Engineer: How does the starting design, an 80-residue minibinder, sit on its target, a DUF3224 domain-containing protein from Gammaproteobacteria?

Target: MELSGTFQITDWQENVDKELSDGAKLSTAVVQQSYTGDLTGSSEVRYQLCYDAHGDAIFVGFETLTLNADHAPAILVLQHSGAFKNGIASSQFTVVASSADASLLGRSGSFKSTEGGKAEYQLCMPRIG

Starting design: GSSASSRRLAELAPRIIALFRRLREDPNDNEAIFEAMRALAEFVRLGPSREEVRAVRREVRERARPSFILGWLFRSLRED

In silico complex, binder last:
Amino acid sequence: MELSGTFQITDWQENVDKELSDGAKLSTAVVQQSYTGDLTGSSEVRYQLCYDAHGDAIFVGFETLTLNADHAPAILVLQHSGAFKNGIASSQFTVVASSADASLLGRSGSFKSTEGGKAEYQLCMPRIG
Amino acid sequence: GSSASSRRLAELAPRIIALFRRLREDPNDNEAIFEAMRALAEFVRLGPSREEVRAVRREVRERARPSFILGWLFRSLRED
């Protein structure tokens, strides 16, 4: 059973850290996102990106996802490993911290970009019990 | 579809092209990013023909420098 939905980029700040040969580069991006669907809230993700000369990239990063909750926000930290190829961003991630629901620790998920600065995400649910 | 939708698509196309040009100059121009996100979402929602999509893609493809955010925005102009 999975949690799923969409997120929307709401702020994008990227800076080139190092120029490499033939247009390849290393960058850092700080990105704000809004989540809807089974996870509802907002996040900040900090990516490190390695672009090749063709503009494709691989990236890693940590995302802090703050979920709306009745009493206090629940916070997840996601560790991303992803690729940007032919205009498509995708990532596999793992929950590496969870403030409210320890059953989420170690769970995996993914996202794949769609149109309009949006992406679809999935996160494996803990057991229903 | 409708003539109102066709007129709106014709208004959106040059705006999208202009926004991609702004973003080539400054990929961190978040005002332009958000305007592009909104314009592209409306363009797609109105159901443009393959020809309408192709015309916009042609104008922005050479100008869509390899960058994460421009690639993400450019994907909205798929021809499928």
């Amino acid at each position: 059973m999975e949690l799923s939905g969409t997120f929307q980029i709401t702020d994008w700040q990227e800076n080139v850290d190092k120029e490499l040969s033939d247009g390849a580069k290393l960058s850092t991006a700080v990105v704000q996102q809004s989540y809807t669907g089974d996870l509802t809230g907002s996040s900040e993700v900090r990516y490190q990106l390695c672009y090749d000369a063709h503009g494709d990239a691989i990236f890693v990063g940590f995302e802090t996802l703050t979920l709306n909750a009745d009493h206090a926000p629940a916070i997840l930290v996601l560790q991303h490993s992803g690729a940007f190829k032919n205009g498509i961003a995708s990532s596999q991630f793992t929950v590496v911290a969870s403030s409210a629901d320890a059953s989420l620790l170690g769970r995996s998920g993914s996202f794949k970009s769609t149109e309009g600065g949006k992406a679809e995400y999935q996160l494996c649910m803990p057991r229903i019990g | 579809g409708s003539s109102a939708s066709s007129r709106r698509l014709a208004e959106l196309a040059p705006r999208i092209i202009a926004l991609f040009r702004r973003l080539r100059e400054d990929p961190n121009d978040n005002e332009a990013i958000f305007e592009a996100m909104r314009a592209l979402a409306e363009f797609v929602r109105l159901g443009p023909s393959r020809e309408e999509v192709r015309a916009v893609r042609r104008e922005v493809r050479e100008r869509a420098r390899p960058s994460f955010i421009l690639g993400w925005l450019f994907r909205s102009l798929r021809e499928d």

Analyst: All structures and outcomes here are computed, with nothing measured. Binder helix 4 lies against the target's strands. Its Phe68 meets a hydrophobic patch including target Trp12, Leu49, Phe59 and Phe84, while its Trp72 rests among target Phe7, Ile9 and Ala89. The binder's helix 2 and loops add further contacts.

Engineer: What happens with phenylalanine 34 to alanine plus arginine 38 to glutamate in the binder?

Analyst: The pair is computed to be favorable and becomes the reference, the design we build on. In helix 2, Ala34 gives up phenylalanine's packing against target Thr10 and Asp11, while neither residue at 38 makes lasting contact. The contacts don't clearly explain the gain.

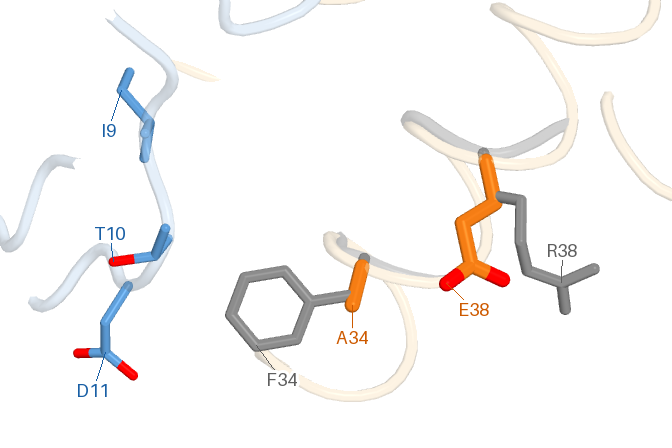
Phenylalanine 34 to alanine and arginine 38 to glutamate, old side chains gray and new orange, with target Ile9, Thr10 and Asp11 in blue. Here and below, any dashes link polar atoms that lie close in one sampled model; the text counts only contacts that most of the models share.

Engineer: And phenylalanine 68 to arginine with isoleucine 69 to lysine?

Analyst: That is predicted to be severely damaging. Both original residues touch target Trp12, and the candidate has no reliable placement. Charges probably suit this hydrophobic patch poorly, though neither mutation is isolated.

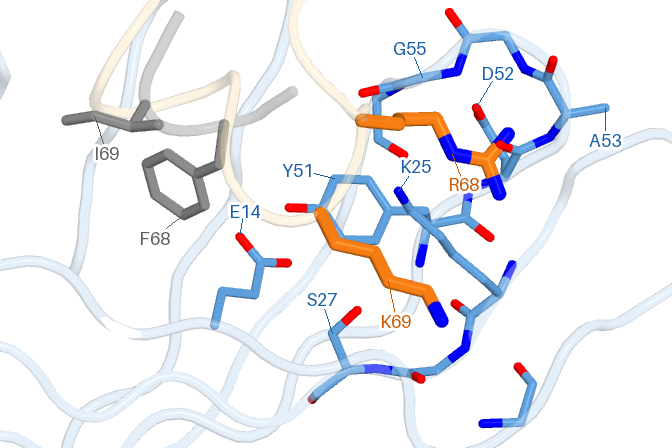
Phenylalanine 68 to arginine and isoleucine 69 to lysine, overlaid on the reference pose, with target Glu14, Lys25 and Tyr51.

Engineer: What about tryptophan 72 to tyrosine?

Analyst: It is predicted to destabilize the complex. Tryptophan packs broadly and hydrogen-bonds to the backbone of target Lys118. The smaller ring may fill this site less well here, but its placement is too uncertain to tell.

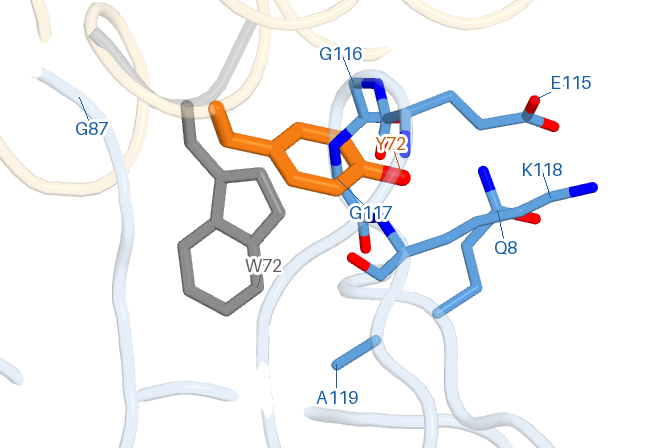
Tryptophan 72 to tyrosine, overlaid on the reference pose, with target Gly116, Gly117 and Lys118.

Engineer: Asparagine 30 to histidine, together with arginine 75 to alanine?

Analyst: This candidate is computed to be unfavorable. Binder Asn30 hydrogen-bonds to the backbone of target Trp12, and binder Arg75 leans on target Ile88. Without a trustworthy pose for the replacements, the cause stays open.

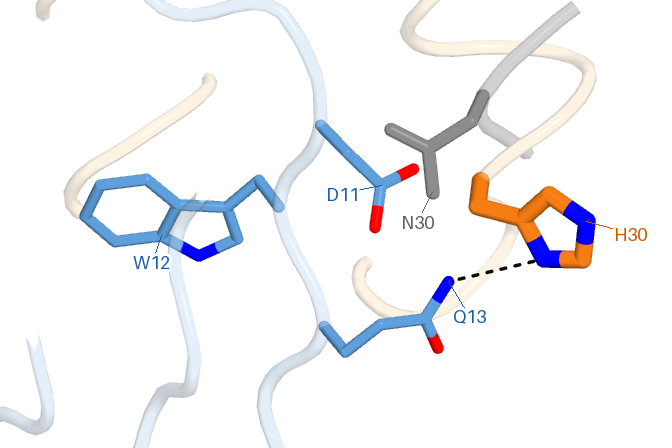
Asparagine 30 to histidine, with target Asp11, Trp12 and Gln13.

Engineer: How does phenylalanine 68 to leucine fare?

Analyst: It is predicted to stabilize the complex and joins the reference. Leucine keeps the packing against target Trp12, Leu49, Phe59 and Phe84, loses Ala89, and hydrogen-bonds through its backbone to target Tyr51. The patch apparently accepts a branched hydrophobic side chain more comfortably than a flat ring.

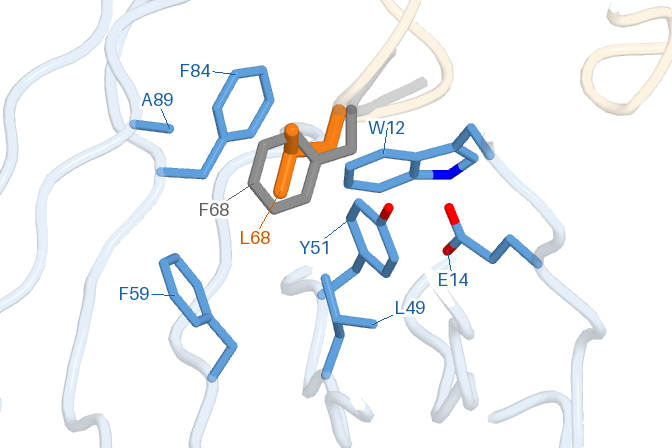
Phenylalanine 68 to leucine, with target Trp12, Leu49, Tyr51, Phe59 and Phe84.

Engineer: With Leu68 in the binder, what does tryptophan 72 to tyrosine do?

Analyst: Here it is computed to be strongly unfavorable. Tyrosine reaches target Trp12 but loses Phe7 and Lys118, including the backbone hydrogen bond. Binder Leu73 also leaves target Gly116, suggesting a looser fit along the helix.

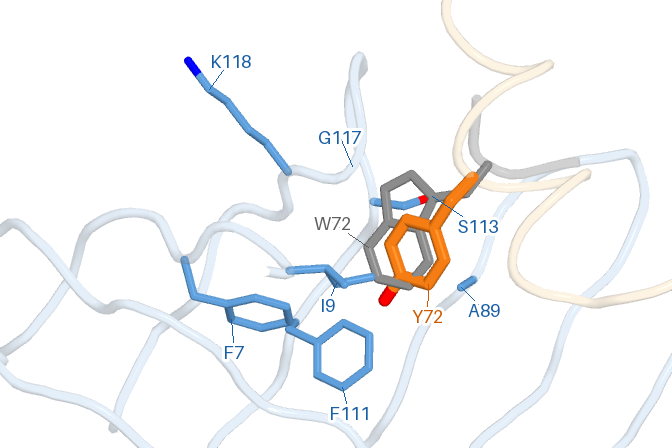
Tryptophan 72 to tyrosine, with target Phe7, Ile9 and Lys118.

Engineer: And proline 66 to glycine, in the loop before helix 4?

Analyst: The mutation is predicted to be advantageous and is carried forward. The backbone hydrogen bond to target Lys25 persists. Binder Arg65 gains one to the backbone of target His54, while binder Trp72 and Arg75 pick up target Phe111 and Thr114, respectively. A more flexible loop may let its neighbors settle.

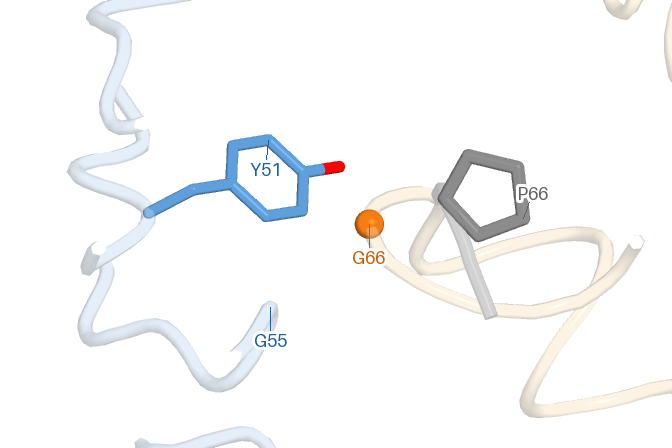
Proline 66 to glycine, with target Tyr51 and Gly55.

Engineer: What of methionine 37 to glutamine with glycine 66 to glutamate?

Analyst: Together they are predicted to destabilize the complex. Glutamine trades methionine's packing against target Ile9 and Gly116 for hydrogen bonds to their backbones and to target Gln8. Glutamate keeps the bond to target Lys25, but binder Arg65 and Ser76 lose their hydrogen bonds. The new polar contacts may not repay the cost of shedding water, or the loop may miss glycine.

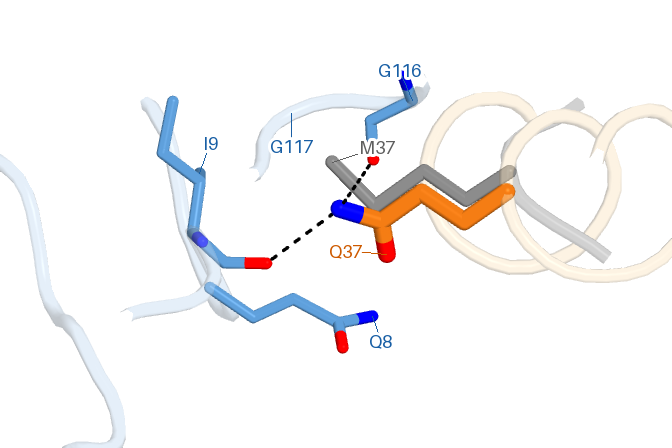
Methionine 37 to glutamine, with target Gln8, Ile9 and Gly116.

Engineer: Asparagine 30 to arginine plus methionine 37 to phenylalanine?

Analyst: That combination is computed to be unfavorable. Arginine forms a salt bridge with target Asp11 but drops the bond to the Trp12 backbone. Phenylalanine extends methionine's packing to target Thr10 and Gly117. The lost bond might outweigh these additions, though either mutation could be responsible.

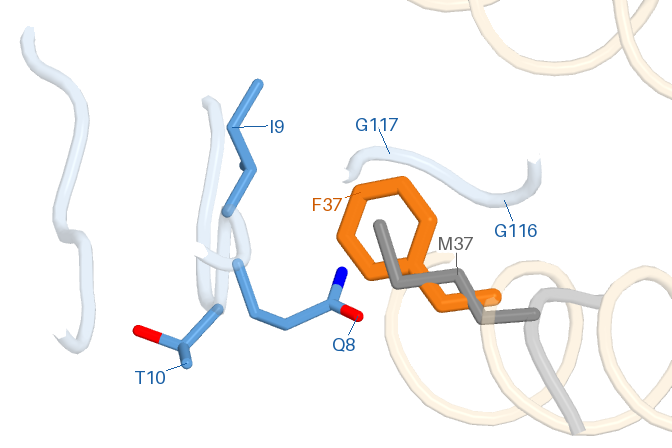
Methionine 37 to phenylalanine, with target Ile9, Thr10, Gly116 and Gly117.

Engineer: How about glycine 66 to tryptophan and serine 76 to threonine?

Analyst: The pair is predicted to be damaging. Hydrogen bonds to target Lys25 and Gly116 survive, and threonine adds packing against target Glu115, so the contacts offer no explanation. Reduced loop flexibility is one possibility.

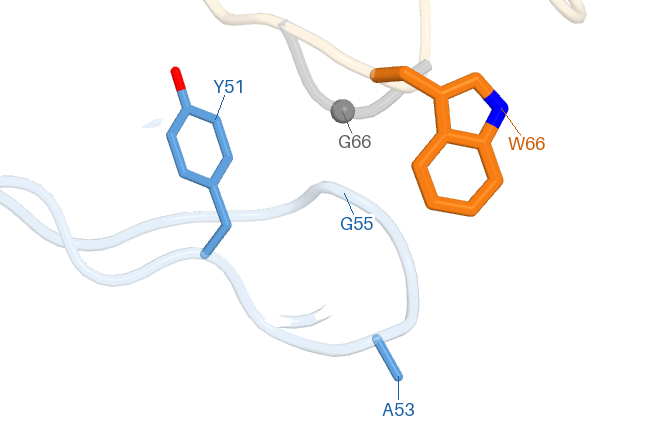
Glycine 66 to tryptophan, with target Tyr51, Ala53 and Gly55.

Engineer: And asparagine 30 to glutamine alone?

Analyst: It is predicted to destabilize the complex. Glutamine still bonds to the backbone of target Trp12 but loses the hydrogen bond to Asp11, and binder Met37 slips off target Gly116. Asparagine's shorter amide seems the better length for making both bonds.

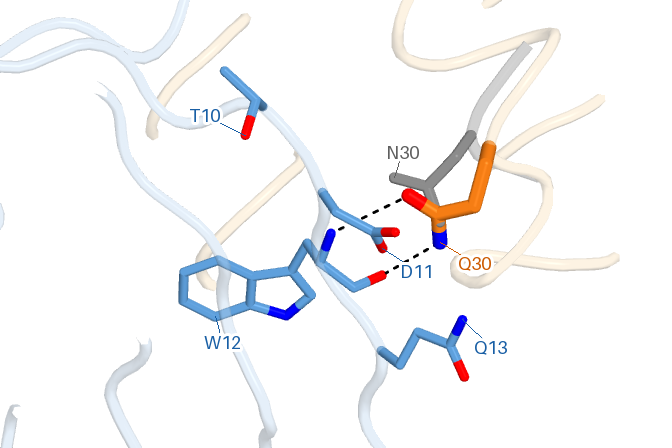
Asparagine 30 to glutamine, with target Asp11 and Trp12.

Engineer: What does arginine 75 to leucine do?

Analyst: It is predicted to be tolerated, without gain, so the reference keeps arginine. Leucine still touches target Ser113 and Thr114 but gives up Ile88 and the bond to the Ser113 backbone. Neither that bond nor the charge appears essential.

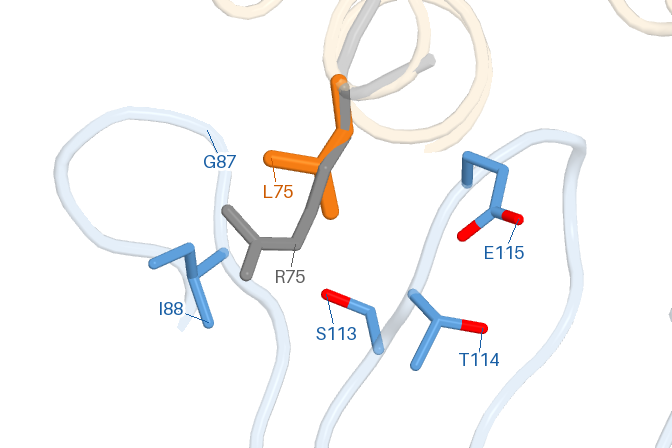
Arginine 75 to leucine, with target Ile88, Ser113 and Thr114.

Engineer: Arginine 78 to proline?

Analyst: This is computed to be neutral and isn't kept. The loop arginine only grazes target Glu115, and proline makes no persistent contact, so there is probably little to lose.

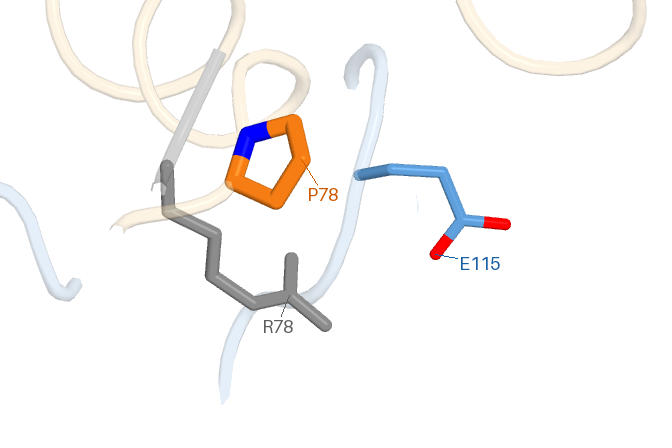
Arginine 78 to proline, with target Glu115.

Engineer: What about isoleucine 33 to glutamate with leucine 68 to alanine?

Analyst: They are predicted to destabilize the complex greatly. Glutamate replaces a faint contact with target Trp12 by a salt bridge to target Lys25. Alanine keeps target Phe84 but loses Trp12, Leu49 and Phe59, and the binder shifts. A shrunken hydrophobic anchor is a plausible cause, although the new charge may contribute.

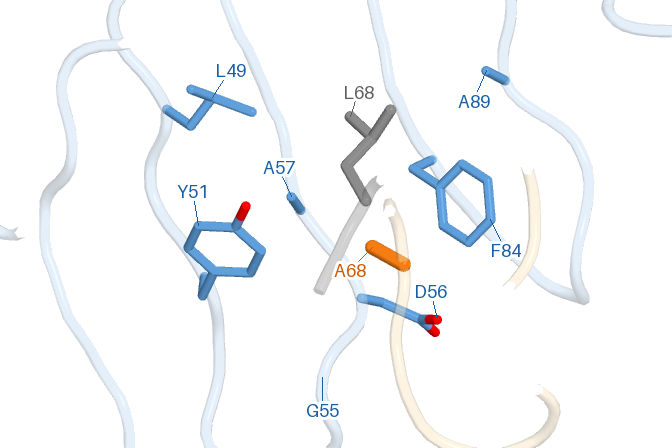
Leucine 68 to alanine, with target Leu49, Gly55, Asp56 and Phe84.

Engineer: And proline 27 to valine?

Analyst: Essentially no change is predicted, and the reference stands. Proline brushes target Trp12 from a loop, and valine brushes both Trp12 and Glu14, consistent with a peripheral position.

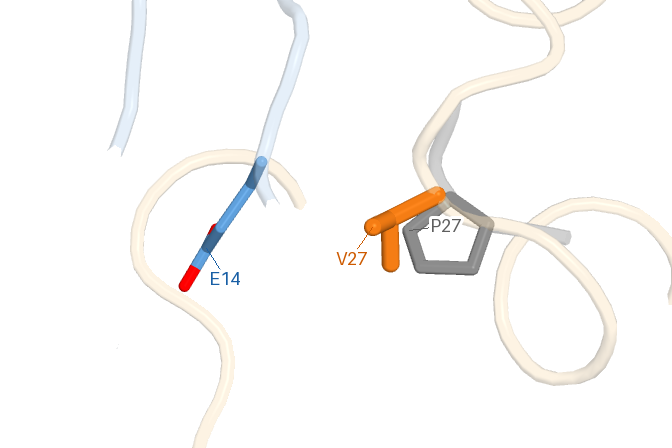
Proline 27 to valine, with target Glu14.

Engineer: With Gly66 now in the binder, how does tryptophan 72 to tyrosine fare?

Analyst: This time it is predicted to be tolerated, though tryptophan stays. Tyrosine loses target Phe111 and the backbone hydrogen bond, yet keeps packing against target Phe7 and Lys118. Binder Gly66 and Arg78 gain bonds to the target backbone, which may compensate. The cost of this mutation seems to depend on the surrounding design.

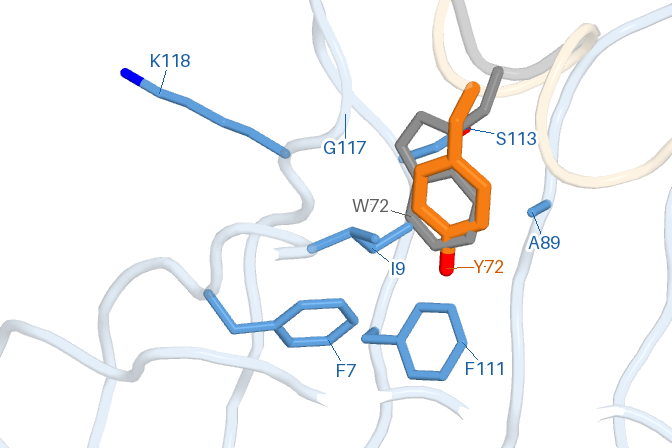
Tryptophan 72 to tyrosine, with target Phe7, Phe111 and Lys118.

Engineer: Which design is best overall?

Analyst: The one carrying phenylalanine 34 to alanine, arginine 38 to glutamate, phenylalanine 68 to leucine and proline 66 to glycine. It is computed to be far more favorable than the start, with a confidently predicted interface.

Final design: GSSASSRRLAELAPRIIALFRRLREDPNDNEAIAEAMEALAEFVRLGPSREEVRAVRREVRERARGSLILGWLFRSLRED

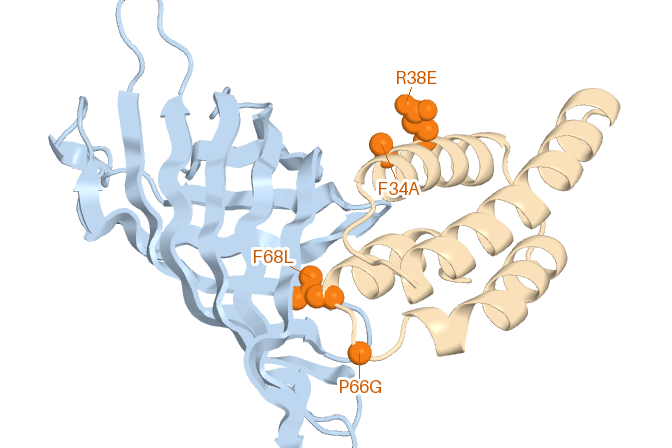
The final complex, target pale blue and binder pale orange, with side chains that differ from the start as orange spheres.

Engineer: So what does this target want from a binder?

Analyst: The predictions favor hydrophobic anchors on helix 4: leucine at 68, beside Ile69, for the patch around target Trp12, and tryptophan at 72, more dependable than tyrosine against target Phe7 and Ile9. They also favor flexible glycine at binder position 66 and asparagine at 30, bonding to target Asp11 and the Trp12 backbone. Methionine remains the choice at 37, though its replacements appear only in pairs. Binder positions 27, 75 and 78 allow some latitude. On the evidence of paired mutations, the predictions argue against charging 68 and 69, shrinking 68 to alanine, or trading hydrophobic packing for extra polar contacts.